# Side-chain edits in a nanobody designed against human MAGUK p55 subfamily member 5

## The starting design

The target is the PDZ domain of human MAGUK p55 subfamily member 5, a cell-polarity scaffold also called PALS1. All structures and binding outcomes described here come from computation, and none has been measured.

Target sequence: GPLGSGETVKIVRIEKARDIPLGATVRNEMDSVIISRIVKGGAAEKSGLLHEGDEVLEINGIEIRGKDVNEVFDLLSDMHGTLTFVLIPS

Starting nanobody: QVQLVETGGGLVQPGGSLRLSCTASGFTHSKAPYTWYRQAPGKQRELVAVISSKDSIENYTDSVRGRFTISRDNTKNMVYLQMNSLKPEDTAVYYCNVDFFDSWGQGTQVTVSS

In silico complex, binder last:
Amino acid sequence: GPLGSGETVKIVRIEKARDIPLGATVRNEMDSVIISRIVKGGAAEKSGLLHEGDEVLEINGIEIRGKDVNEVFDLLSDMHGTLTFVLIPS
Amino acid sequence: QVQLVETGGGLVQPGGSLRLSCTASGFTHSKAPYTWYRQAPGKQRELVAVISSKDSIENYTDSVRGRFTISRDNTKNMVYLQMNSLKPEDTAVYYCNVDFFDSWGQGTQVTVSS
């Protein structure tokens, strides 16, 4: 049948100043990194472009799939400017 | 394991002051921008103050600007929130946090009441 990949990839850009948190948390589900919470007042909430349950594939060209949360933090916690997310929407 | 522990809350009269402390473990403290959040009864958790990791750039929500000061001491792995000129609307449980980790402490209760 027509059971292709079925995944829809969405690319979003979020402006993140140094003086505001991203305001998004993640959890690991197997090899996937899933947004678990959007916190009020952060760049994620302000953008309206990230949602609980979205899977994060890449940020600014950095592959996120397969990384645990500590690795994601170490790579991205100090990032600012235009953040380009490649997502699988929930 | 990521752990965040908030202390320093209490009951204080309007106009009073409190200093909150945050200890954090399980990640590289010097790389972490920290955020203080608060949650009043019946409301969503909201941002209060942010301190960046490198430049120590501070920012504040409008309702606390000029009254609250966030600071960090990387040699002690500590983050602080100095709260002056407290008002009843500052009553809330206060949390420190970093992005990405969905790990919150119990928070520390601040109650401003006459």
């Amino acid at each position: 049948g027509p059971l292709g990949s079925g995944e829809t990839v969405k690319i979003v850009r979020i402006e993140k100043a140094r003086d505001i948190p991203l305001g998004a948390t993640v959890r690991n589900e197997m090899d996937s990194v899933i947004i678990s919470r959007i916190v009020k007042g952060g760049a994620a909430e302000k953008s309206g472009l990230l949602h609980e349950g979205d899977e994060v594939l890449e940020i600014n060209g950095i592959e996120i799939r397969g990384k645990d949360v500590n690795e994601v933090f170490d790579l991205l916690s100090d990032m600012h400017g235009t953040l380009t997310f490649v997502l699988i929407p929930s | 394991q990521v752990q965040l522990v908030e202390t320093g809350g209490g009951l204080v009269q309007p106009g009073g002051s409190l200093r909150l402390s945050c200890t954090a473990s399980g990640f590289t403290h010097s790389k972490a921008p920290y955020t203080w959040y608060r949650q009043a009864p019946g409301k969503q958790r909201e941002l209060v103050a942010v301190i960046s990791s490198k430049d120590s750039i501070e920012n504040y929500t409008d309702s606390v600007r000029g009254r609250f000061t966030i600071s960090r001491d990387n040699t002690k792995n500590m983050v602080y929130l100095q709260m002056n000129s407290l008002k009843p609307e500052d009553t809330a449980v206060y949390y420190c946090n970093v992005d990405f980790f969905d790990s919150w402490g119990q928070g520390t209760q601040v109650t401003v009441s006459s």

Residues are numbered sequentially along each chain, without an antibody numbering scheme. The binder's CDR3 runs beside a target strand, where Phe100 forms backbone hydrogen bonds with target Ala24 and Val26. Binder Phe27, Ala32, Val98 and Phe101 gather around Phe73 of the adjacent target helix. CDR2 meets the target loop from Arg18 to Pro21, while framework residues Tyr37 and Trp104 touch target Val39.

Each mutant is built from and compared with the template, meaning the best design so far.

## CDR3 and its flanking loops

The mutant with G26K, T28N, D55S and V98F probably binds far more loosely than the template. Binder Gly26 and Thr28 originally graze the target helix, Asp55 forms a salt bridge with target Arg18, and Val98 rests against target Phe73. The mutant cannot be placed reliably. Lost charge pairing and crowding at position 98 are both plausible causes, but the edits cannot be separated.

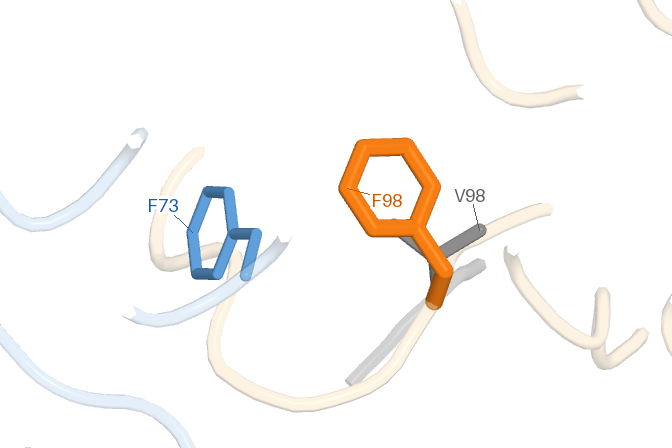
V98F beside target Phe73, with the old side chain in gray, the new one in orange and the target in blue. Throughout, dashed lines are the polar contacts of just the one model drawn; the description keeps to bonds found in a majority of the models.

In comparison to the template, the binder carrying S53A, D55E, D99N and F101Y shows a large loss of predicted affinity. Its binding geometry is uncertain. Although chemically conservative, these edits disturb binder Asp55, Asp99 (hydrogen-bonded to the backbone of target Leu22 and Gly23) and Phe101 (against target Val69, Asn70 and Phe73) all at once. Binder Ser53 only skims target Asp78.

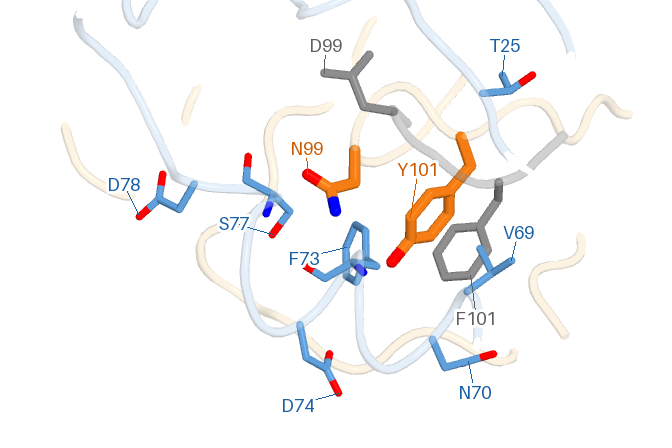
D99N and F101Y, laid onto the earlier design's pose, near target Thr25, Val69, Asn70 and Phe73.

The modelled effect of F100Q on binding is a large reduction. Binder Phe100 occupies a mostly hydrophobic pocket lined by target Leu22, Val72, Phe73, Leu76 and Ser77. With glutamine, no dependable pose emerges. Its backbone could form the same hydrogen bonds, so the likely problem is trading a broad nonpolar ring for an amide that is costly to bury.

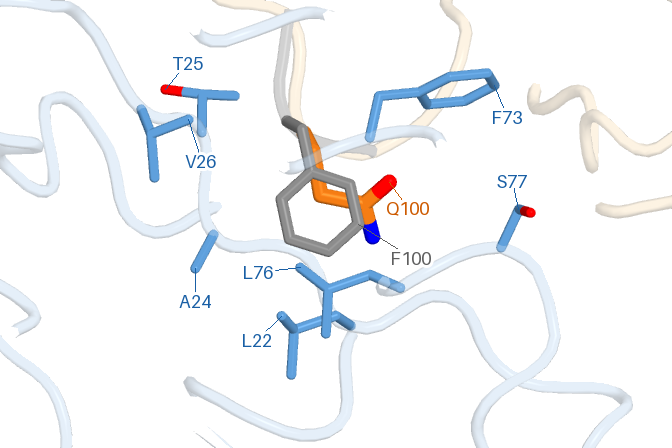
F100Q among target Leu22, Ala24, Val26, Phe73 and Leu76.

Combining D55F, V98Y, F100L and D102S probably weakens binding greatly, and leaves the pose unresolved. The binder gives up the acids that pair with target Arg18 and Arg37, enlarges the side chain facing target Phe73 and shrinks the one in the pocket. Leucine is hydrophobic, but its own suitability is obscured by the other edits.

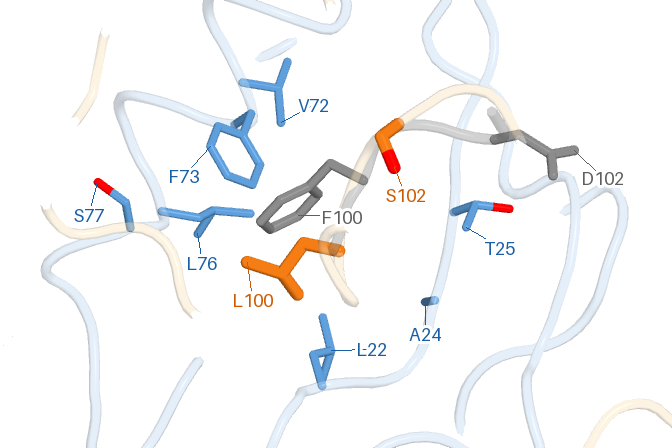
F100L and D102S near target Leu22, Thr25, Phe73 and Leu76.

Against the template, the mutant carrying G26T, S52G, F100V and D102V loses much of its predicted affinity. It also lacks a trustworthy pose. Binder Gly26 and Ser52 are peripheral to begin with, whereas valine would underfill the Phe100 pocket and cannot reproduce the polar bonds from Asp102 to target Ser36 and Arg37. Those CDR3 edits are the likelier causes, though neither is isolated.

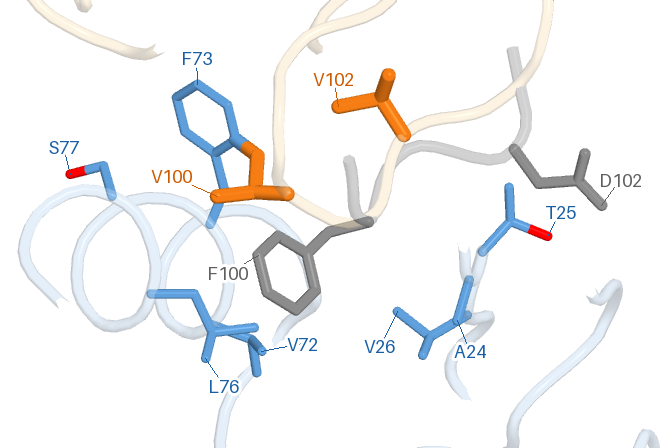
F100V and D102V near target Thr25, Val26, Val72 and Phe73.

The joint effect of G26M, S52D, N59G and V98A is a steep fall in computed binding. Glycine removes the side chain with which binder Asn59 hydrogen-bonds to target Asp19, and alanine offers less surface to target Phe73. The new Asp52 may also sit uneasily near target Asp19. Without a reliable model of the complex, these explanations remain conjecture.

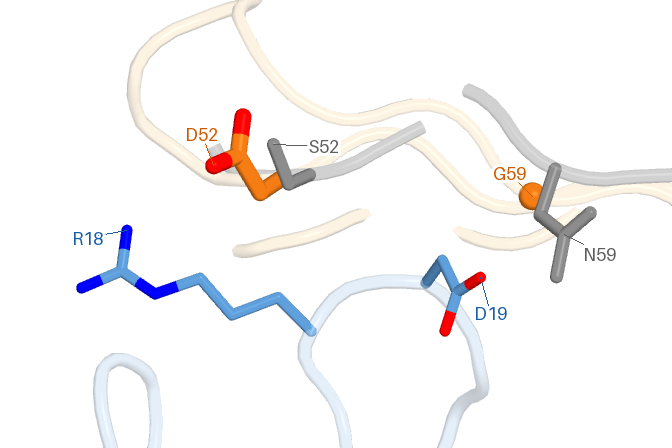
N59G and S52D beside target Arg18 and Asp19.

## The groove and the helix face

D99E probably makes the binder far looser than the template. Glutamate keeps the hydrogen bonds to the backbone of target Leu22 and Gly23 but loses close packing with Leu22. Binder Lys31 and Pro33 leave target Ser77, the framework gains contacts with target Lys40, and binder Arg45 approaches the like-charged target Arg37. The extra methylene apparently preserves the local bonds only by shifting the whole nanobody.

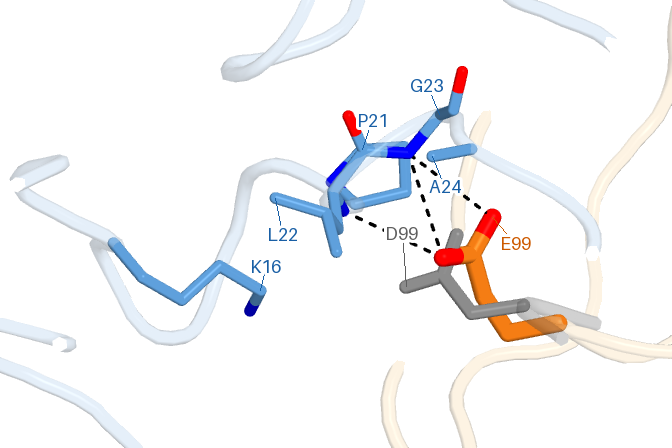
D99E beside target Lys16, Pro21, Leu22 and Gly23.

Relative to the template, the binder carrying F27W shows a large drop in predicted affinity. Tryptophan still lies against target Phe73, and binder Phe100 gains contact with target Val26, but binder Lys31, Pro33 and Phe100 all lose target Ser77. The larger ring may lever CDR1 away from the end of the helix.

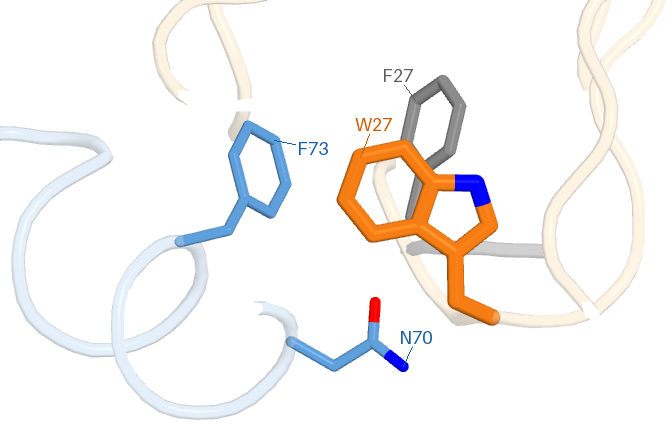
F27W next to target Asn70 and Phe73.

V98R brings a large reduction in modelled binding. Valine sits snugly against target Phe73, whereas arginine only brushes Phe73 and Ser77. Binder Ala32 also loses Phe73, and Lys31 and Pro33 lose Ser77, despite a new hydrogen bond from binder Thr28 to target Asp74. A long, charged side chain seems ill suited to this compact nonpolar cluster.

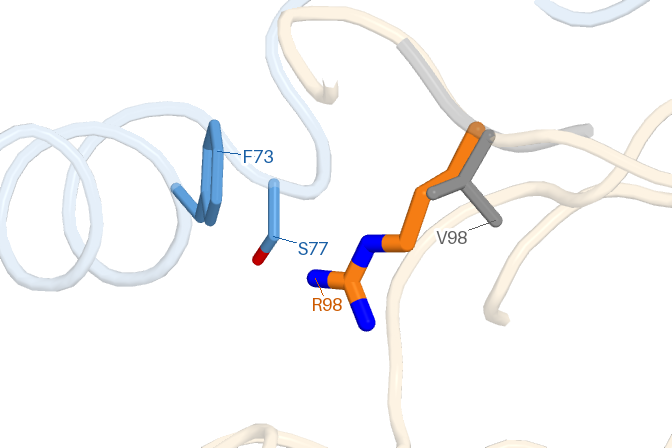
V98R beside target Phe73 and Ser77.

The mutant with F27Y, D55G, F100W and D102E is probably looser than the template. Binder Tyr27 retains target Phe73, and Trp100 reaches further into the pocket, to target Val26, Ile59 and Phe85. Binder Glu102 holds target Ser36 but releases Thr25 and Arg37. Meanwhile, the salt bridge to target Arg18 and the CDR1 contacts with target Ser77 disappear. The net loss does not show that every edit is harmful.

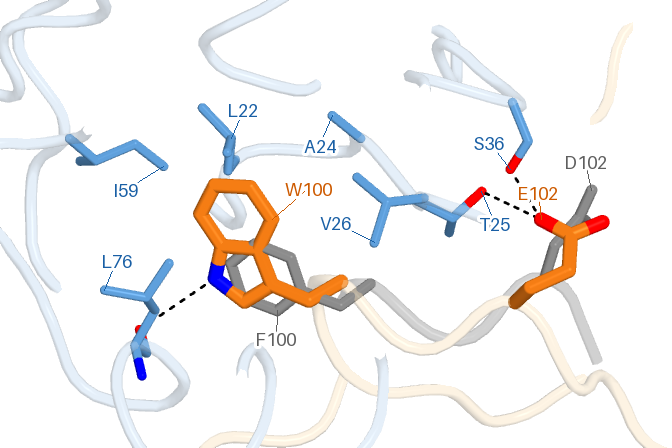
F100W and D102E with target Leu22, Val26, Ser36, Ile59 and Leu76.

## The rims of the site

Compared with the template, the binder carrying P33G, S56V, I57F and D99F is predicted to lose affinity heavily. No credible pose is found. A phenylalanine at binder position 99 cannot accept hydrogen bonds from the target backbone as aspartate does, and glycine removes the proline ring that touches target Ser77. Binder Ile57 originally meets target Arg18, while Ser56 has no lasting partner.

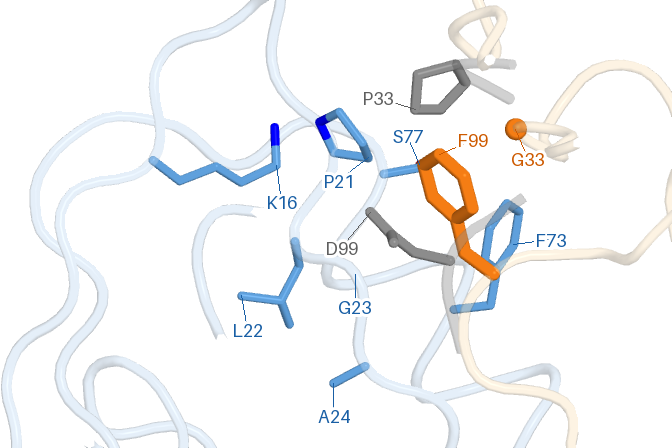
D99F and P33G near target Pro21, Leu22, Gly23 and Ser77.

The computed effect of P33I on binding is an improvement. Where proline touches target Ser77, isoleucine leans on target Pro21, a reasonable nonpolar partner. Binder Thr28 gains a hydrogen bond to target Asp74, Lys31 meets target Phe73, and Tyr37 bonds to the backbone of target Lys40, although Asp102 loses its bond to target Ser36. Removing proline's constraint may also let CDR1 settle more closely. This mutant becomes the template.

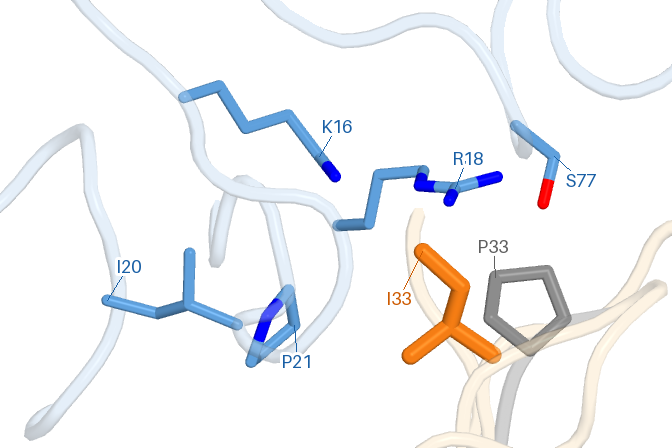
P33I among target Lys16, Arg18, Ile20, Pro21 and Ser77.

On this background, D55G probably loosens binding greatly. Glycine has no persistent partner in place of the salt bridge to target Arg18. The recently acquired hydrogen bonds from binder Thr28 and Tyr37 also vanish, while binder Ile57 gains contact with target Asp19. The aspartate may help orient the binder through its charge, or by keeping CDR2 less flexible.

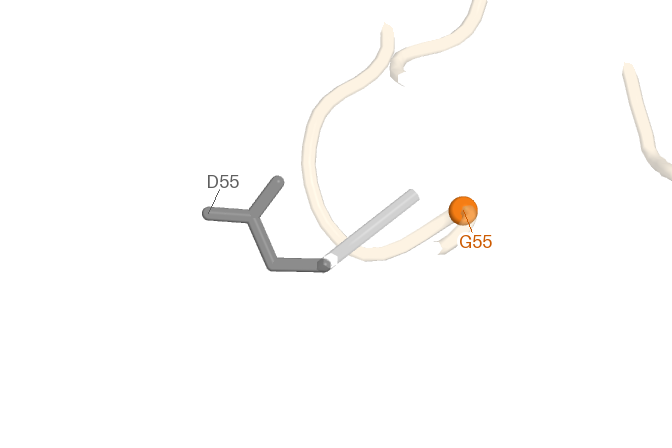
D55G, with the old binder laid onto the new pose and no target residue close enough to be drawn.

In comparison to the template, the binder carrying D102E shows a gain in predicted affinity. Aspartate touches target Thr25 and pairs with target Arg37; glutamate instead lies against target Ser36 and hydrogen-bonds to it. Binder Ile57 also picks up target Asp19. The longer reach may suit this rim, although the contacts do not fully explain why surrendering a salt bridge is favorable. D102E joins P33I in the template.

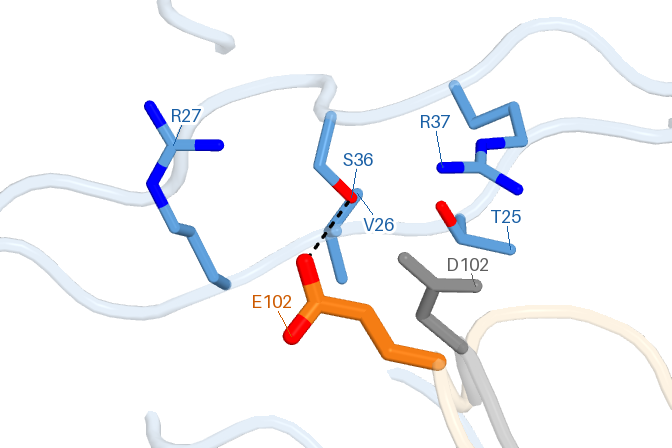
D102E near target Thr25, Arg27, Ser36 and Arg37.

The effect of F27W on the updated template is a large reduction in predicted binding. The contact between binder Phe27 and target Phe73 gives way to a complex that cannot be modelled with confidence. Both backgrounds therefore suggest that this site has too little room for tryptophan.

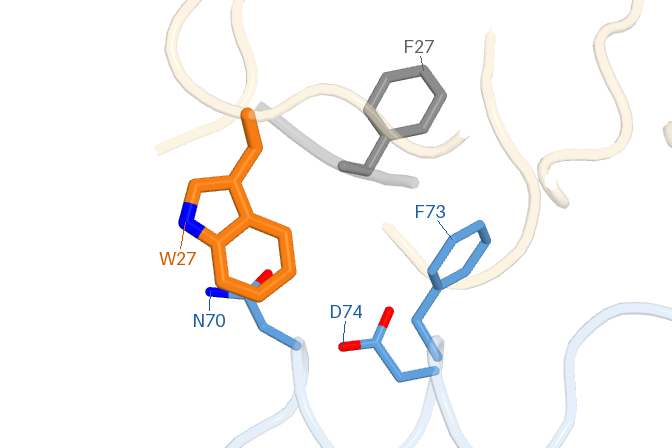
F27W beside target Asn70, Phe73 and Asp74.

## Around the target's Arg18 loop

With S52N, binding is probably indistinguishable from that of the template. Serine just reaches target Arg18, whereas asparagine hydrogen-bonds to its backbone. The new bond may do little more than replace one to water, and the template stays unchanged.

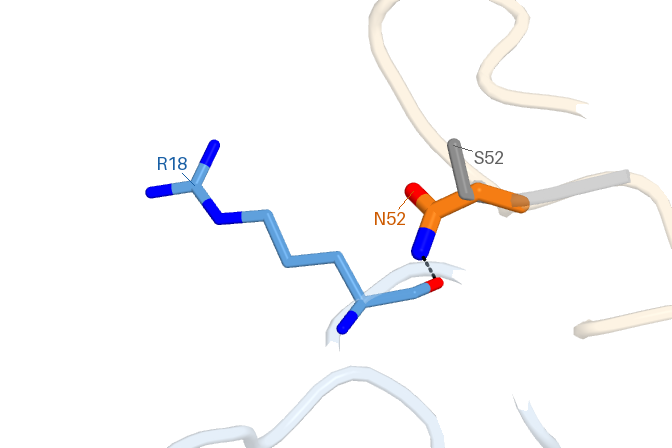
S52N next to target Arg18.

Measured against the template in the model, the binder carrying K31Y, I33L, N59R and F101V shows a loss of predicted affinity. Binder Tyr31 trades target Asp74 for Asp78, and Leu33, like Ile33 in this template, touches the target loop only lightly. Binder Arg59 forms a salt bridge with target Asp19 but also approaches target Lys46. Binder Val101 keeps target Phe73 while losing Val69 and Asn70. Thinner helix coverage and charge repulsion could each contribute.

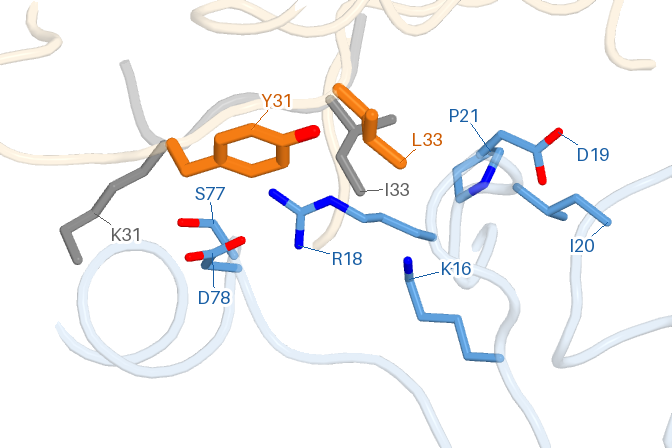
K31Y and I33L near target Arg18, Ile20, Pro21, Ser77 and Asp78.

The modelled effect of I57S is a large reduction in binding. Isoleucine rests against target Asp19, which serine scarcely reaches, and no other contact changes. Even beside a charged residue, nonpolar bulk apparently helps, perhaps by shielding this edge from water. The visible change is small for so large a penalty.

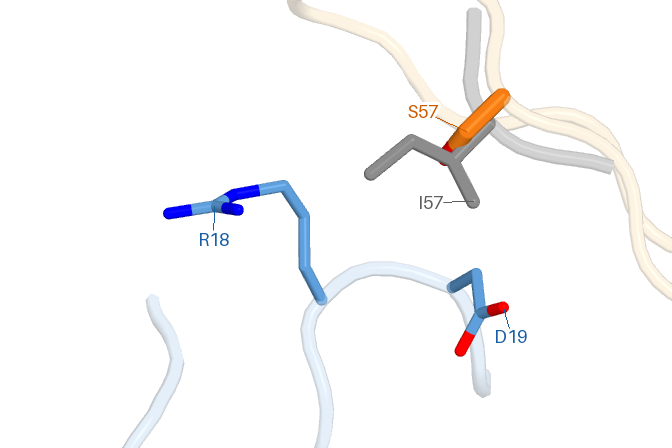
I57S beside target Arg18 and Asp19.

The mutant with Y34M, S52N, E58T and F100W is probably tighter than the template. Binder Trp100 keeps the backbone pairing and adds side-chain contacts with target Val26, Ile59 and Val72. Binder Met34 stays off the target, while Asn52 and Thr58 merely skirt target Arg18 and Asp19. Binder Thr35 gains target Pro21 as Lys31 loses target Asp74. Fuller pocket occupancy is a plausible explanation, as is removing an acid near Asp19, but neither is isolated. All these edits are retained.

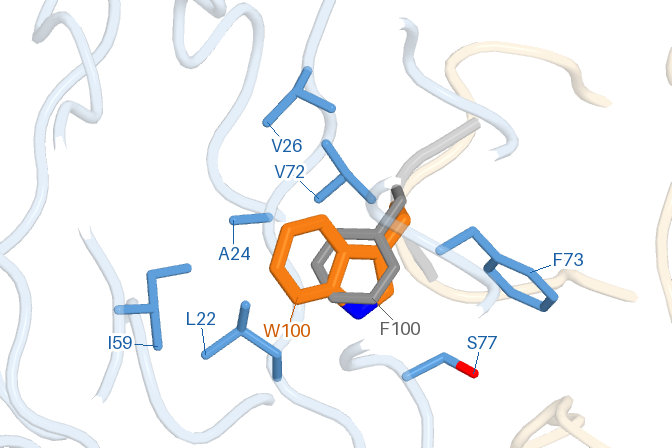
F100W among target Leu22, Val26, Ile59, Val72 and Phe73.

## The interface as a whole

The best design carries P33I, Y34M, S52N, E58T, F100W and D102E. It is predicted to bind far better than the starting nanobody, and its interface is modelled with confidence.

Final nanobody: QVQLVETGGGLVQPGGSLRLSCTASGFTHSKAIMTWYRQAPGKQRELVAVINSKDSITNYTDSVRGRFTISRDNTKNMVYLQMNSLKPEDTAVYYCNVDWFESWGQGTQVTVSS

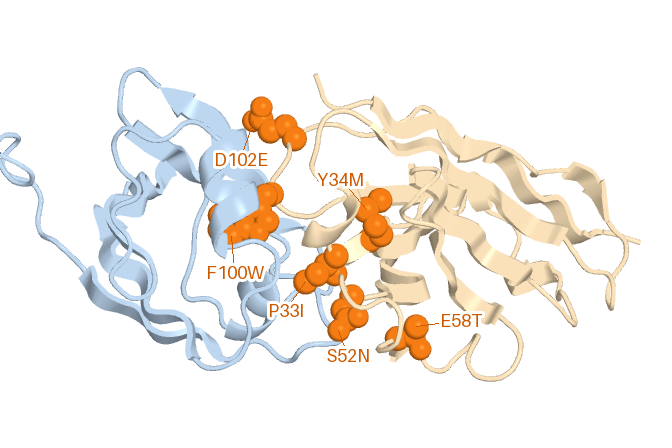
The whole final complex, with the target in pale blue, the binder in pale orange and side chains that differ from the start as orange spheres.

The predictions favor a large aromatic at binder position 100, filling the hydrophobic pocket while its backbone pairs with target Ala24 and Val26. Phenylalanine serves, and tryptophan appears in the best design, though it is never tested alone. Beside it, the models prefer a short aspartate at 99 for the backbone of target Leu22 and Gly23, and the longer glutamate at 102 for target Ser36.

Around target Phe73, they favor closely fitted nonpolar side chains: binder Phe27, Val98 and Phe101. Along the target's Arg18 loop, they favor isoleucine at binder positions 33 and 57. Binder Asp55 is worth keeping, although its salt bridge is not among the final model's contacts.

The predictions argue against glutamine in the pocket, tryptophan at 27, arginine at 98, glutamate at 99, and trimming position 55 to glycine or 57 to serine. They also suggest judging each edit across the whole interface, since a preserved local contact can accompany losses elsewhere and an added hydrogen bond may bring no computed benefit.